The starting design was a 122-residue nanobody set against the ATP synthase epsilon chain of Prochlorococcus marinus, lying mainly across the target's β-strands. Every structure and ranking here came from computation, with no experiment to show whether any design binds.

Target sequence: MSLTLRVLAPDQSVFDGTAEEVILPSTTGLIGILPGHISLVTALDIGVMRVRTNGAWNSIALMGGFAEVEADDVTVLVNGAELGDSIDATTAEAELEQAKAKVSQMEGQEPSTEKIKAQQTFNRARARVQATK

Starting nanobody: QVQLQESGGGSVQPGGSLTLSCAASGYTYKVYFWGWFRQAPGKENEGVAAISTRLGLTTYADSVKGRFTISRDNAKDTVYLRMNSLKPEDTAIYYCASLHLLKGTGIPDDYWGQGTQVTVSS

Backbone model:
């Protein structure tokens, strides 16, 4: 038994194939999808989606969006997505260090637009590094 | 070829309301999923609201829950986003996206609109 999975972003299809299992970074927490899963629609965080094919796990960094599950079809519609295998781990680690440093510099400050942006940049960088592993 | 056209954007004061619409045209097969996304200046795009027409289910970003309502008119191939109690933080370009099932295959195909500006300022 298998799922059909499509990960769609503007101007491209990032993944189109079958999967044994999908783990989604839902805003309510990680949700594991296996064949026979009930129907759902969920919002997705900036985070890592994991896909198991042929017994092996692969990762996709997602920049937020939505997913629909119905009749073993999983469709992910997102603002941006990157296959983990396409991300340069060294560059991603460096970007994460920069983003982490900026968040640390703002620790203890009152909420502001700049603090929110720094946190989002950190979340994106963390997701990209996690997708490389 | 399918085209999505957003409308209803504009400028409003804080606390005001707007309704966005997005209509699909061209060689359309039935839309089964609509999504609204937005991009504020200097921020990443985010998903705002979505509706599965085949499941009758909706979901919203926490930041708009209780203020925004997504709905659709299947006869017109149109989705709406009713935005109440607007805040300056809602200022963004709003984009719609749709998923269509191709006849005979069940393969989803996605389309994205050009965007409409919403500005909330005093």
């Amino acid at each position: 038994m298998s799922l059909t999975l499509r990960v769609l972003a503007p101007d491209q299809s990032v993944f189109d194939g079958t999967a044994e299992e999908v783990i989604l970074p839902s805003t309510t927490g990680l949700i594991g999808i296996l064949p026979g899963h009930i129907s759902l629609v969920t919002a997705l965080d900036i985070g890592v989606m994991r896909v198991r094919t042929n017994g092996a796990w692969n990762s996709i960094a997602l920049m937020g969006g939505f997913a629909e599950v119905e009749a073993d079809d999983v469709t992910v519609l997102v603002n941006g997505a990157e296959l983990g295998d396409s991300i340069d781990a060294t560059t991603a680690e460096a970007e994460l260090e920069q983003a982490k440093a900026k968040v640390s510099q703002m620790e203890g400050q009152e909420p502001s637009t700049e603090k929110i942006k720094a946190q989002q940049t950190f979340n994106r960088a963390r997701a990209r590094v996690q997708a490389t592993k | 070829q399918v085209q999505l056209q957003e409308s209803g954007g504009g400028s409003v004061q804080p606390g005001g309301s707007l309704t966005l619409s997005c209509a699909a045209s061209g060689y359309t097969y039935k839309v089964y999923f609509w999504g609204w996304f937005r991009q504020a200046p200097g921020k990443e795009n985010e998903g705002v609201a979505a509706i599965s027409t085949r499941l009758g289910l909706t979901t919203y970003a926490d930041s708009v829950k209780g203020r925004f309502t997504i709905s659709r008119d299947n006869a017109k191939d149109t989705v709406y986003l009713r935005m109440n109690s607007l805040k300056p933080e809602d200022t963004a370009i709003y984009y719609c996206a749709s998923l269509h099932l191709l006849k005979g295959t069940g393969i989803p195909d996605d389309y994205w609109g050009q965007g409409t500006q919403v500005t909330v300022s005093s």

Residues are numbered sequentially along each chain, without an antibody numbering scheme. The nanobody's Phe33, Phe37, Ala50, Leu99 and Trp112 covered a largely hydrophobic patch that included the target's Val41, Phe66 and Leu77. Beside it, the target's Glu68 took a hydrogen bond from Ser52 and a salt bridge from Arg54, both in the nanobody's CDR2 loop. CDR3 reached the target's Arg6 and Leu8, while framework Glu44 paired with Arg124 on a target helix. Each step made one or more swaps in the running best, which at first was this design.

## Step 1: P108L

Pro108, in CDR3, rested against the target's Arg6. With leucine in its place, the design ranked worse than the start. Leu108 still touched Arg6 and added a backbone hydrogen bond to it, but the nanobody's Leu99 lost contact with the target's Leu77. That hydrophobic packing may have been worth more than the new bond.

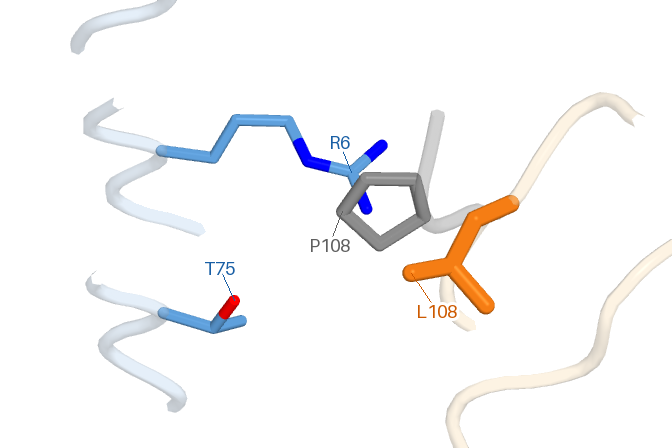
P108L beside the target's Arg6 and Thr75, with the old side chain in gray, the new one in orange and target residues in blue. In every panel, a dashed line is a polar contact in that particular model; the discussion ignores those that don't recur across predictions.

## Step 2: S52N+R54Y

These swaps replaced the CDR2 residues that held the target's Glu68, Ser52 by a hydrogen bond and Arg54 by a salt bridge. The pair ranked far worse, and the nanobody could no longer be placed reliably. Tyrosine removed a positive charge and asparagine added bulk, but their effects could not be separated.

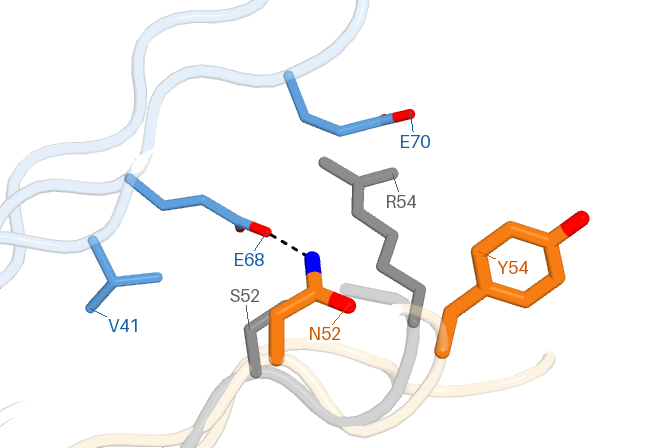
S52N+R54Y with the target's Val41, Glu68 and Glu70.

## Step 3: A50Q+L55Y

In CDR2, Ala50 sat against the target's Phe66, and Leu55 lay along its Ser39, Glu68 and Glu70. Changing both gave a design that ranked far worse, with no dependable binding position. Each new side chain was larger and more polar, so either could have crowded the interface.

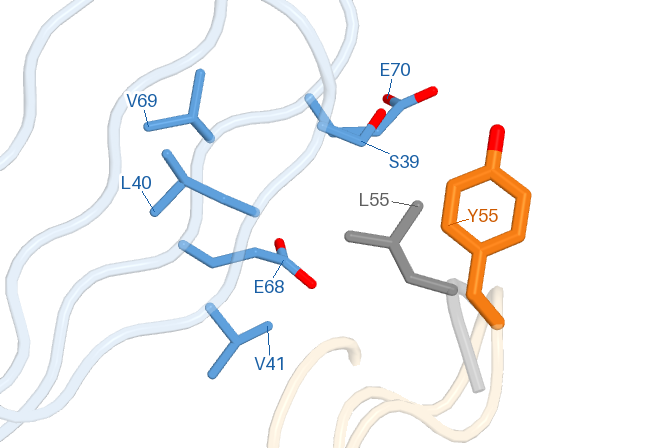
L55Y overlaid on the earlier design's pose, near the target's Ser39, Val41, Glu68 and Glu70.

## Step 4: F33Y

Phe33 of CDR1 nestled among the target's Val41, Phe66, Glu68 and Leu77. Tyrosine added only a hydroxyl, yet the variant ranked far worse and its placement became uncertain. A hydroxyl needs both room and a hydrogen-bonding partner, and this mostly greasy spot may have lacked one or the other.

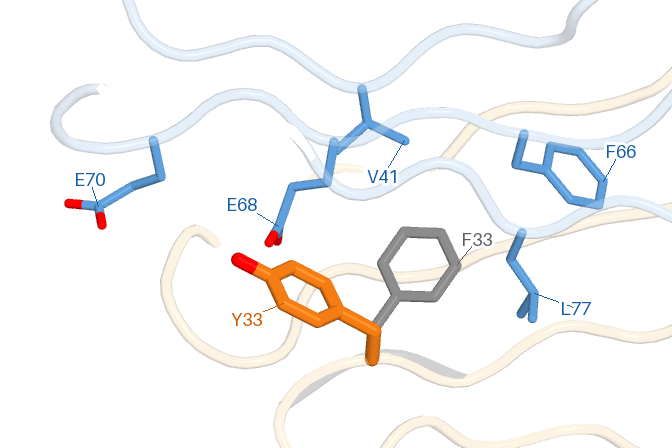
F33Y on the earlier design's pose, among the target's Val41, Phe66, Glu68 and Leu77.

## Step 5: A50T

This swap changed Ala50 alone, where its methyl group met the target's Phe66. Threonine ranked far worse, leaving no trustworthy model of the complex. Together with the glutamine in step 3, this suggested little tolerance for a bigger, more polar side chain against that ring.

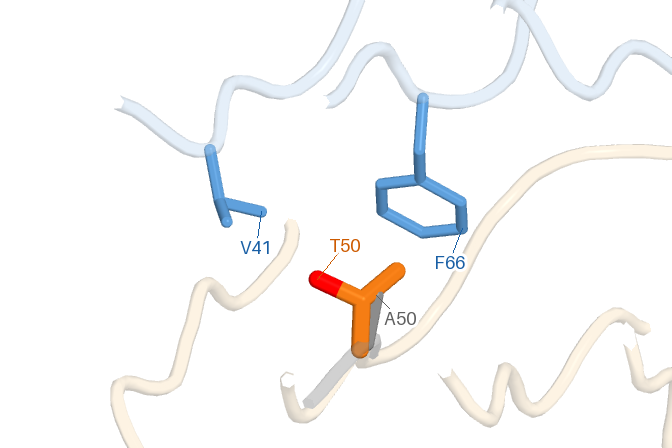
A50T superimposed on the earlier pose, next to the target's Val41 and Phe66.

## Step 6: G106D

Gly106, in CDR3, had no consistent contact with the target. The aspartate version ranked better and became the running best. Asp106 made no lasting contact either, so the interface offered no direct explanation. Replacing a flexible glycine may have steadied the loop.

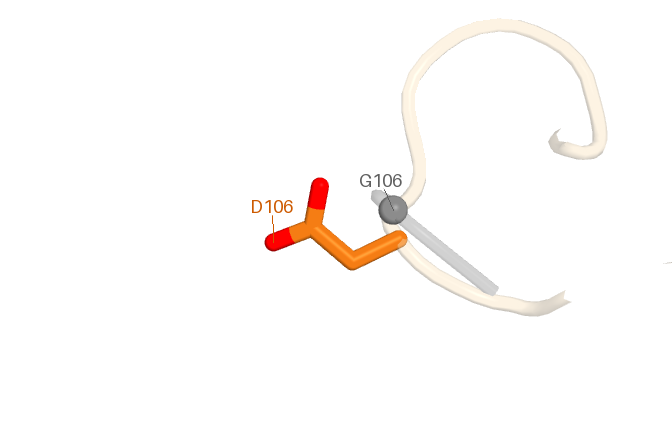
G106D, with no target residue near enough to be drawn.

## Step 7: R54K

Arg54 of CDR2 formed a salt bridge with the target's Glu68, and lysine preserved its charge. The swap ranked far worse than the running best, with no reliable docking position. Charge alone was apparently not enough in this design. Arginine's longer reach and broad hydrogen-bonding tip may have suited the acidic patch better.

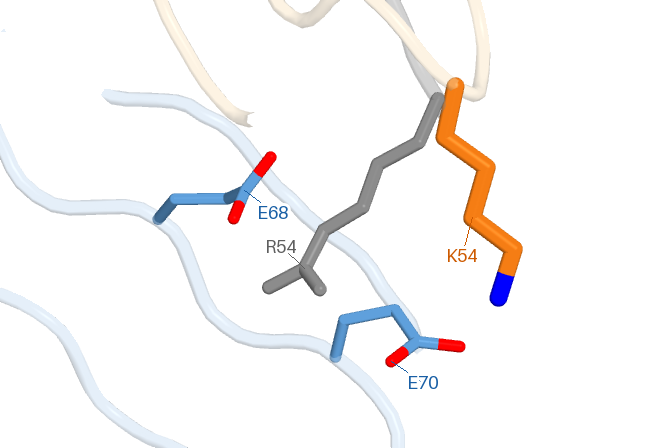
R54K placed on the earlier pose, facing the target's Glu68 and Glu70.

## Step 8: S52A+R54Y

Ser52 and Arg54, the CDR2 partners of the target's Glu68, became alanine and tyrosine. This combination also ranked far worse and gave no convincing complex. A smaller residue at 52 did not rescue Tyr54, but since both pairings changed the serine too, the tyrosine could not be blamed alone.

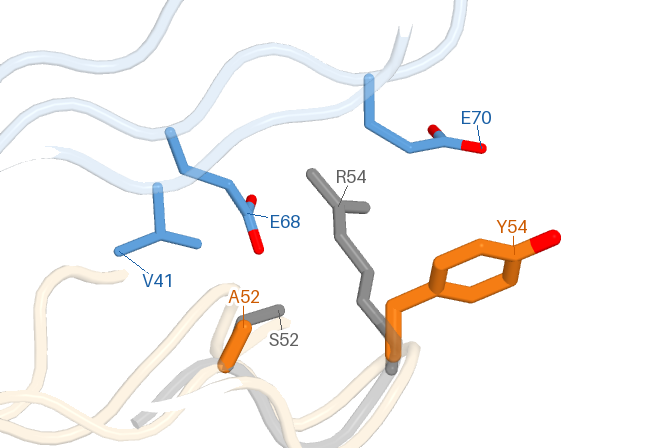
S52A+R54Y laid over the earlier pose, with the target's Val41, Glu68 and Glu70.

## Step 9: F33G+T59L

Phe33 of CDR1 lay on the target's central patch, and Thr59 of CDR2 touched its Val41, Thr42 and Phe66. The double swap ranked far worse, and no clear binding arrangement emerged. Glycine could have left a hollow where the ring had been, leucine could have been too bulky at 59, or both.

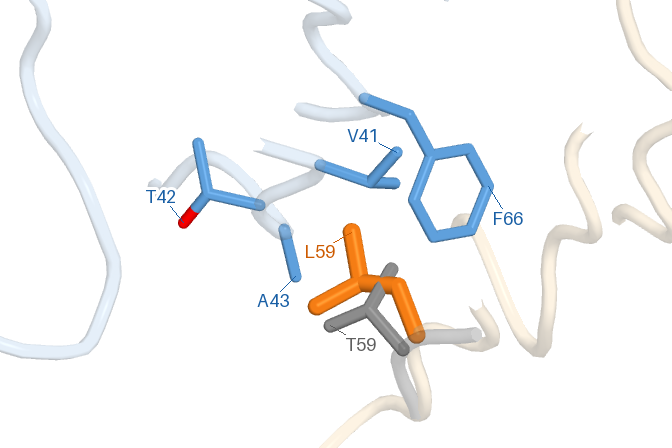
T59L shown on the earlier pose, by the target's Val41, Thr42, Ala43 and Phe66.

## Step 10: L99V+P108L

In the running best's CDR3, Leu99 touched the target's Leu77, while Pro108 lay against Arg6, Leu8 and Thr75. Swapped together, they ranked better, and both changes joined G106D in the new running best.

Val99 kept Leu77 and picked up Leu8, while Leu108 held Arg6 and Thr75. The nanobody's Asp106 gained a backbone hydrogen bond to Arg6, and its Arg54 a salt bridge to Asp73. Phe33 traded the target's Val41 and Phe66 for Thr75, and Tyr32 left Glu68. P108L alone had hurt in step 1, so the smaller valine may have let the loop accommodate it. However, Asp106 was now present too, and L99V was never tested alone.

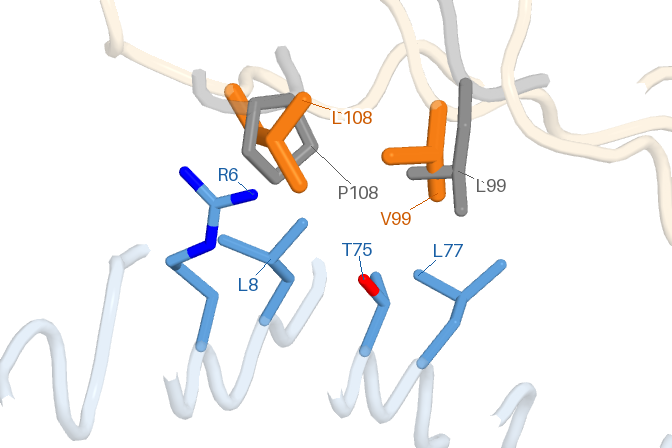
L99V+P108L against the target's Arg6, Leu8, Thr75 and Leu77.

## Step 11: L57V

Leu57, in CDR2, leaned on the target's Val41. Shortening it to valine left the ranking about the same, and the swap was not kept. Val57 maintained the contact, and the nanobody's Leu55 gained one with the target's Leu40. A smaller hydrophobic group seemed sufficient here.

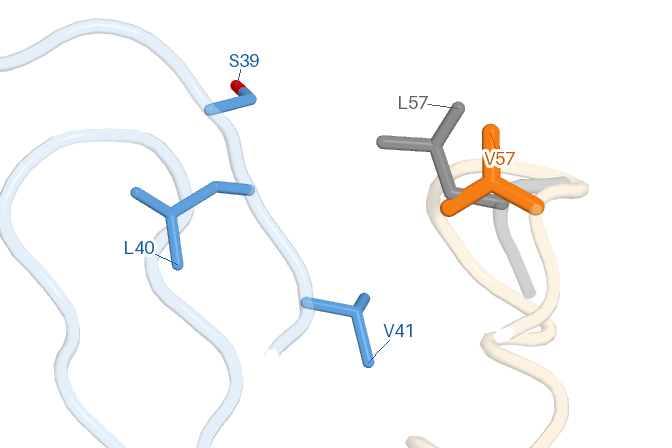
L57V alongside the target's Ser39, Leu40 and Val41.

## Step 12: R54T+L57F

By now Arg54 formed salt bridges with the target's Glu68 and Asp73 and touched Glu70, while Leu57 rested on Val41. Replacing both CDR2 residues ranked worse. Phe57 spread across Ser39, Leu40 and Val41, but Thr54 kept only the Glu70 contact. The nanobody's Ser52 lost its hydrogen bond to Glu68, and Leu55 withdrew from Ser39 and Glu68. The lost polar interactions were a plausible cause, though the phenylalanine might have contributed.

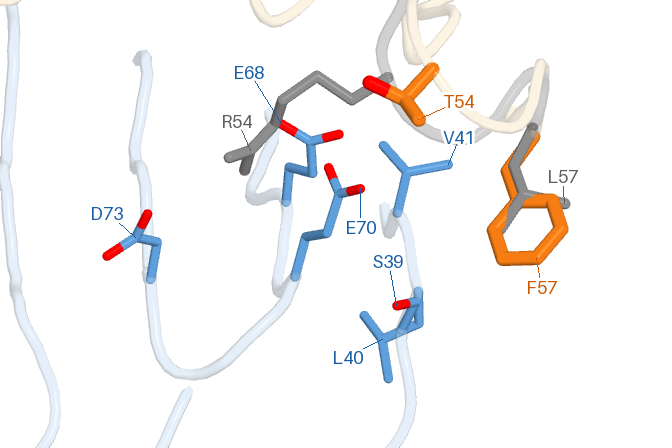
R54T+L57F with the target's Ser39, Leu40, Val41, Glu68, Glu70 and Asp73.

## Step 13: D110S

Asp110 of CDR3 lay against the target's Leu8 and Leu77. Serine ranked about level with the running best, so aspartate stayed. Ser110 retained Leu8 but no longer reached Leu77. The aspartate had formed no salt bridge with the target, which may explain why its charge was dispensable.

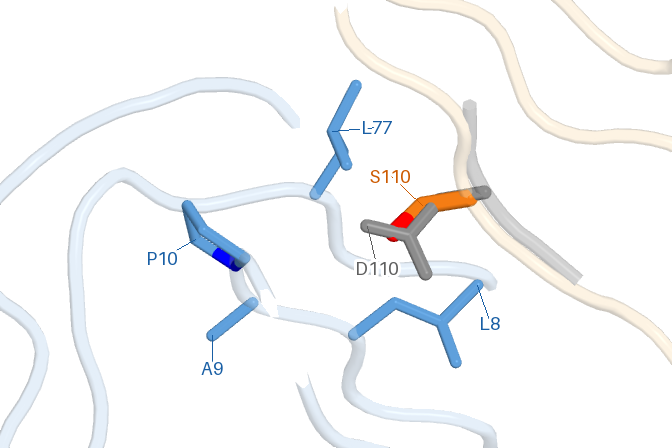
D110S near the target's Leu8, Ala9, Pro10 and Leu77.

## Step 14: Y32K

In the running best, Tyr32 of CDR1 made a hydrogen bond to the target's Asp73. Lysine at this position ranked better and was carried forward. Lys32 lay against Glu68 and formed a salt bridge with it, while the nanobody's Ser52 gave up its bond to Glu68 and Arg54 its bridges to Glu68 and Asp73.

Farther away, framework Glu44 met the target's Gln120, Asn45 gained a hydrogen bond to Asn79, and CDR2's Leu57 reached Ser39. Another positive charge probably suited the acidic patch, although the wider resettling could also have helped.

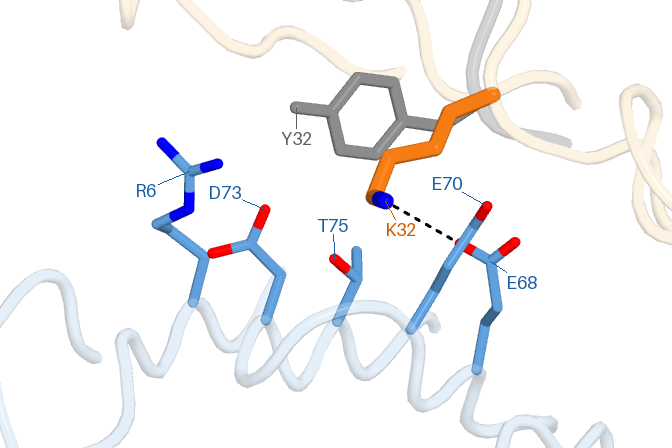
Y32K with the target's Glu68, Glu70, Asp73 and Thr75.

## Step 15: L57M

Leu57 of CDR2 now spanned the target's Ser39, Leu40 and Val41. Methionine made no real difference to the ranking and was set aside. It touched the same residues, suggesting that a longer, more flexible chain had nothing extra to find.

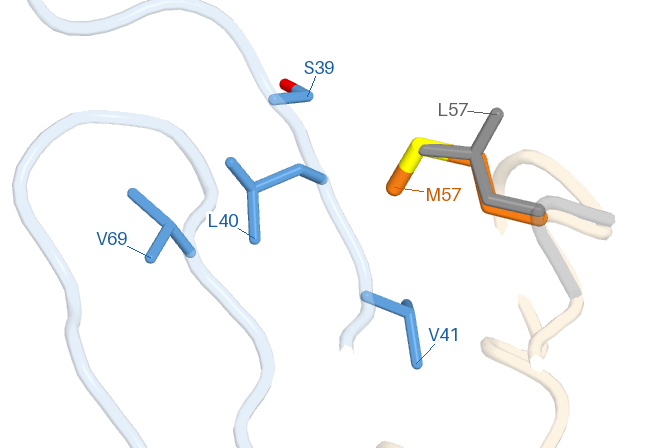
L57M beside the target's Ser39, Leu40, Val41 and Val69.

## Step 16: L57I

Isoleucine changed the branching of Leu57, still lying on the target's Ser39, Leu40 and Val41. The two designs ranked about equally, so leucine remained. The contacts were unchanged, and as with valine and methionine, the exact shape of the aliphatic chain seemed to matter little.

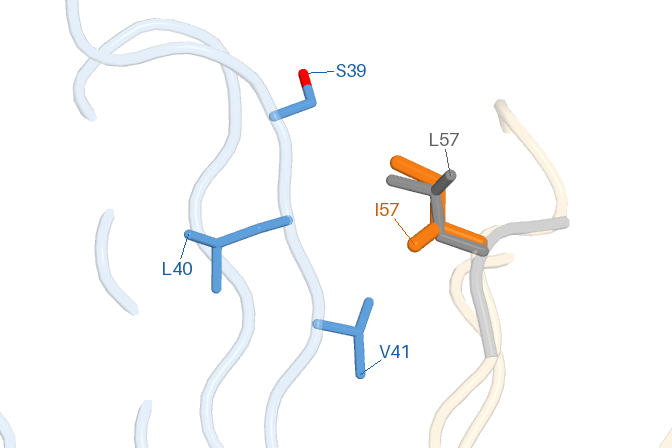
L57I against the target's Ser39, Leu40 and Val41.

## Step 17: V99F

Val99, in CDR3, fitted against the target's Leu8, Thr75 and Leu77. Enlarging it to phenylalanine ranked far worse. Phe99 kept those neighbors and added Val76, but framework Asn45 lost a hydrogen bond to the target's Asn79. The ring may have been too large for a site that had accepted leucine and valine, disturbing the fit despite touching more of the target.

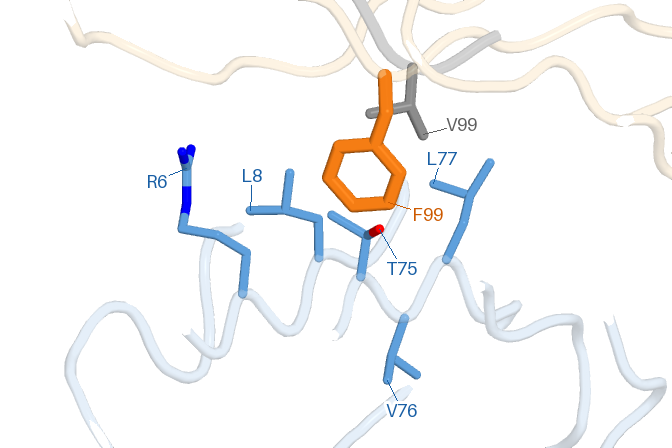
V99F among the target's Arg6, Leu8, Thr75, Val76 and Leu77.

## The final design and what the target wants

The overall best was the design from step 14, carrying Y32K+L99V+G106D+P108L. It ranked far better than the start, and its interface was predicted with confidence.

Final nanobody: QVQLQESGGGSVQPGGSLTLSCAASGYTYKVKFWGWFRQAPGKENEGVAAISTRLGLTTYADSVKGRFTISRDNAKDTVYLRMNSLKPEDTAIYYCASVHLLKGTDILDDYWGQGTQVTVSS

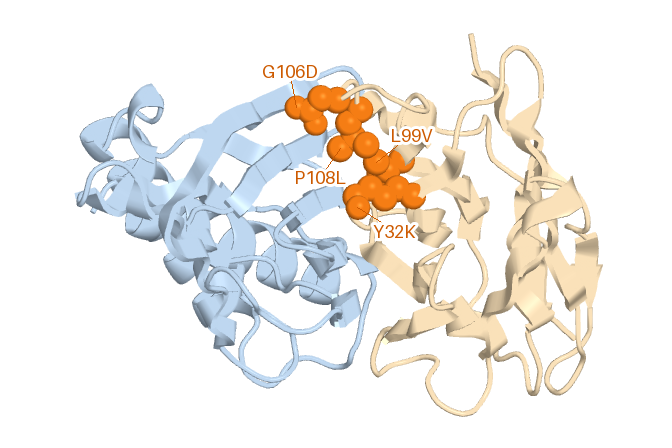
The final complex, with the target in pale blue, the nanobody in pale orange and the side chains that differ from the start as orange spheres.

The predictions favored a close-fitting, nonpolar cover for the target's Leu8, Phe66 and Leu77. The nanobody supplied it through aromatic Phe33, Phe37 and Trp112, a tiny Ala50 and a compact Val99. A hydroxyl on the ring at 33, threonine at 50 and an aromatic side chain at 99 were all changes to avoid.

Along the target's acidic edge, the models preferred positive side chains, with Lys32 paired to Glu68 and Arg54 ending up on Glu70. Every variant that replaced Arg54 ranked worse, even the one with lysine. In CDR3, they favored Asp106 and, in its company, Val99 and Leu108 together, with the loop lying against the target's Arg6 and Thr75.

Framework Glu44 and Asn45 held the target's Arg124 and Asn79, though neither was varied. Position 57 accepted several aliphatic side chains, and position 110 did not need its charge. Overall, the predictions favored a snug hydrophobic center flanked by complementary charges, without extra bulk in the middle.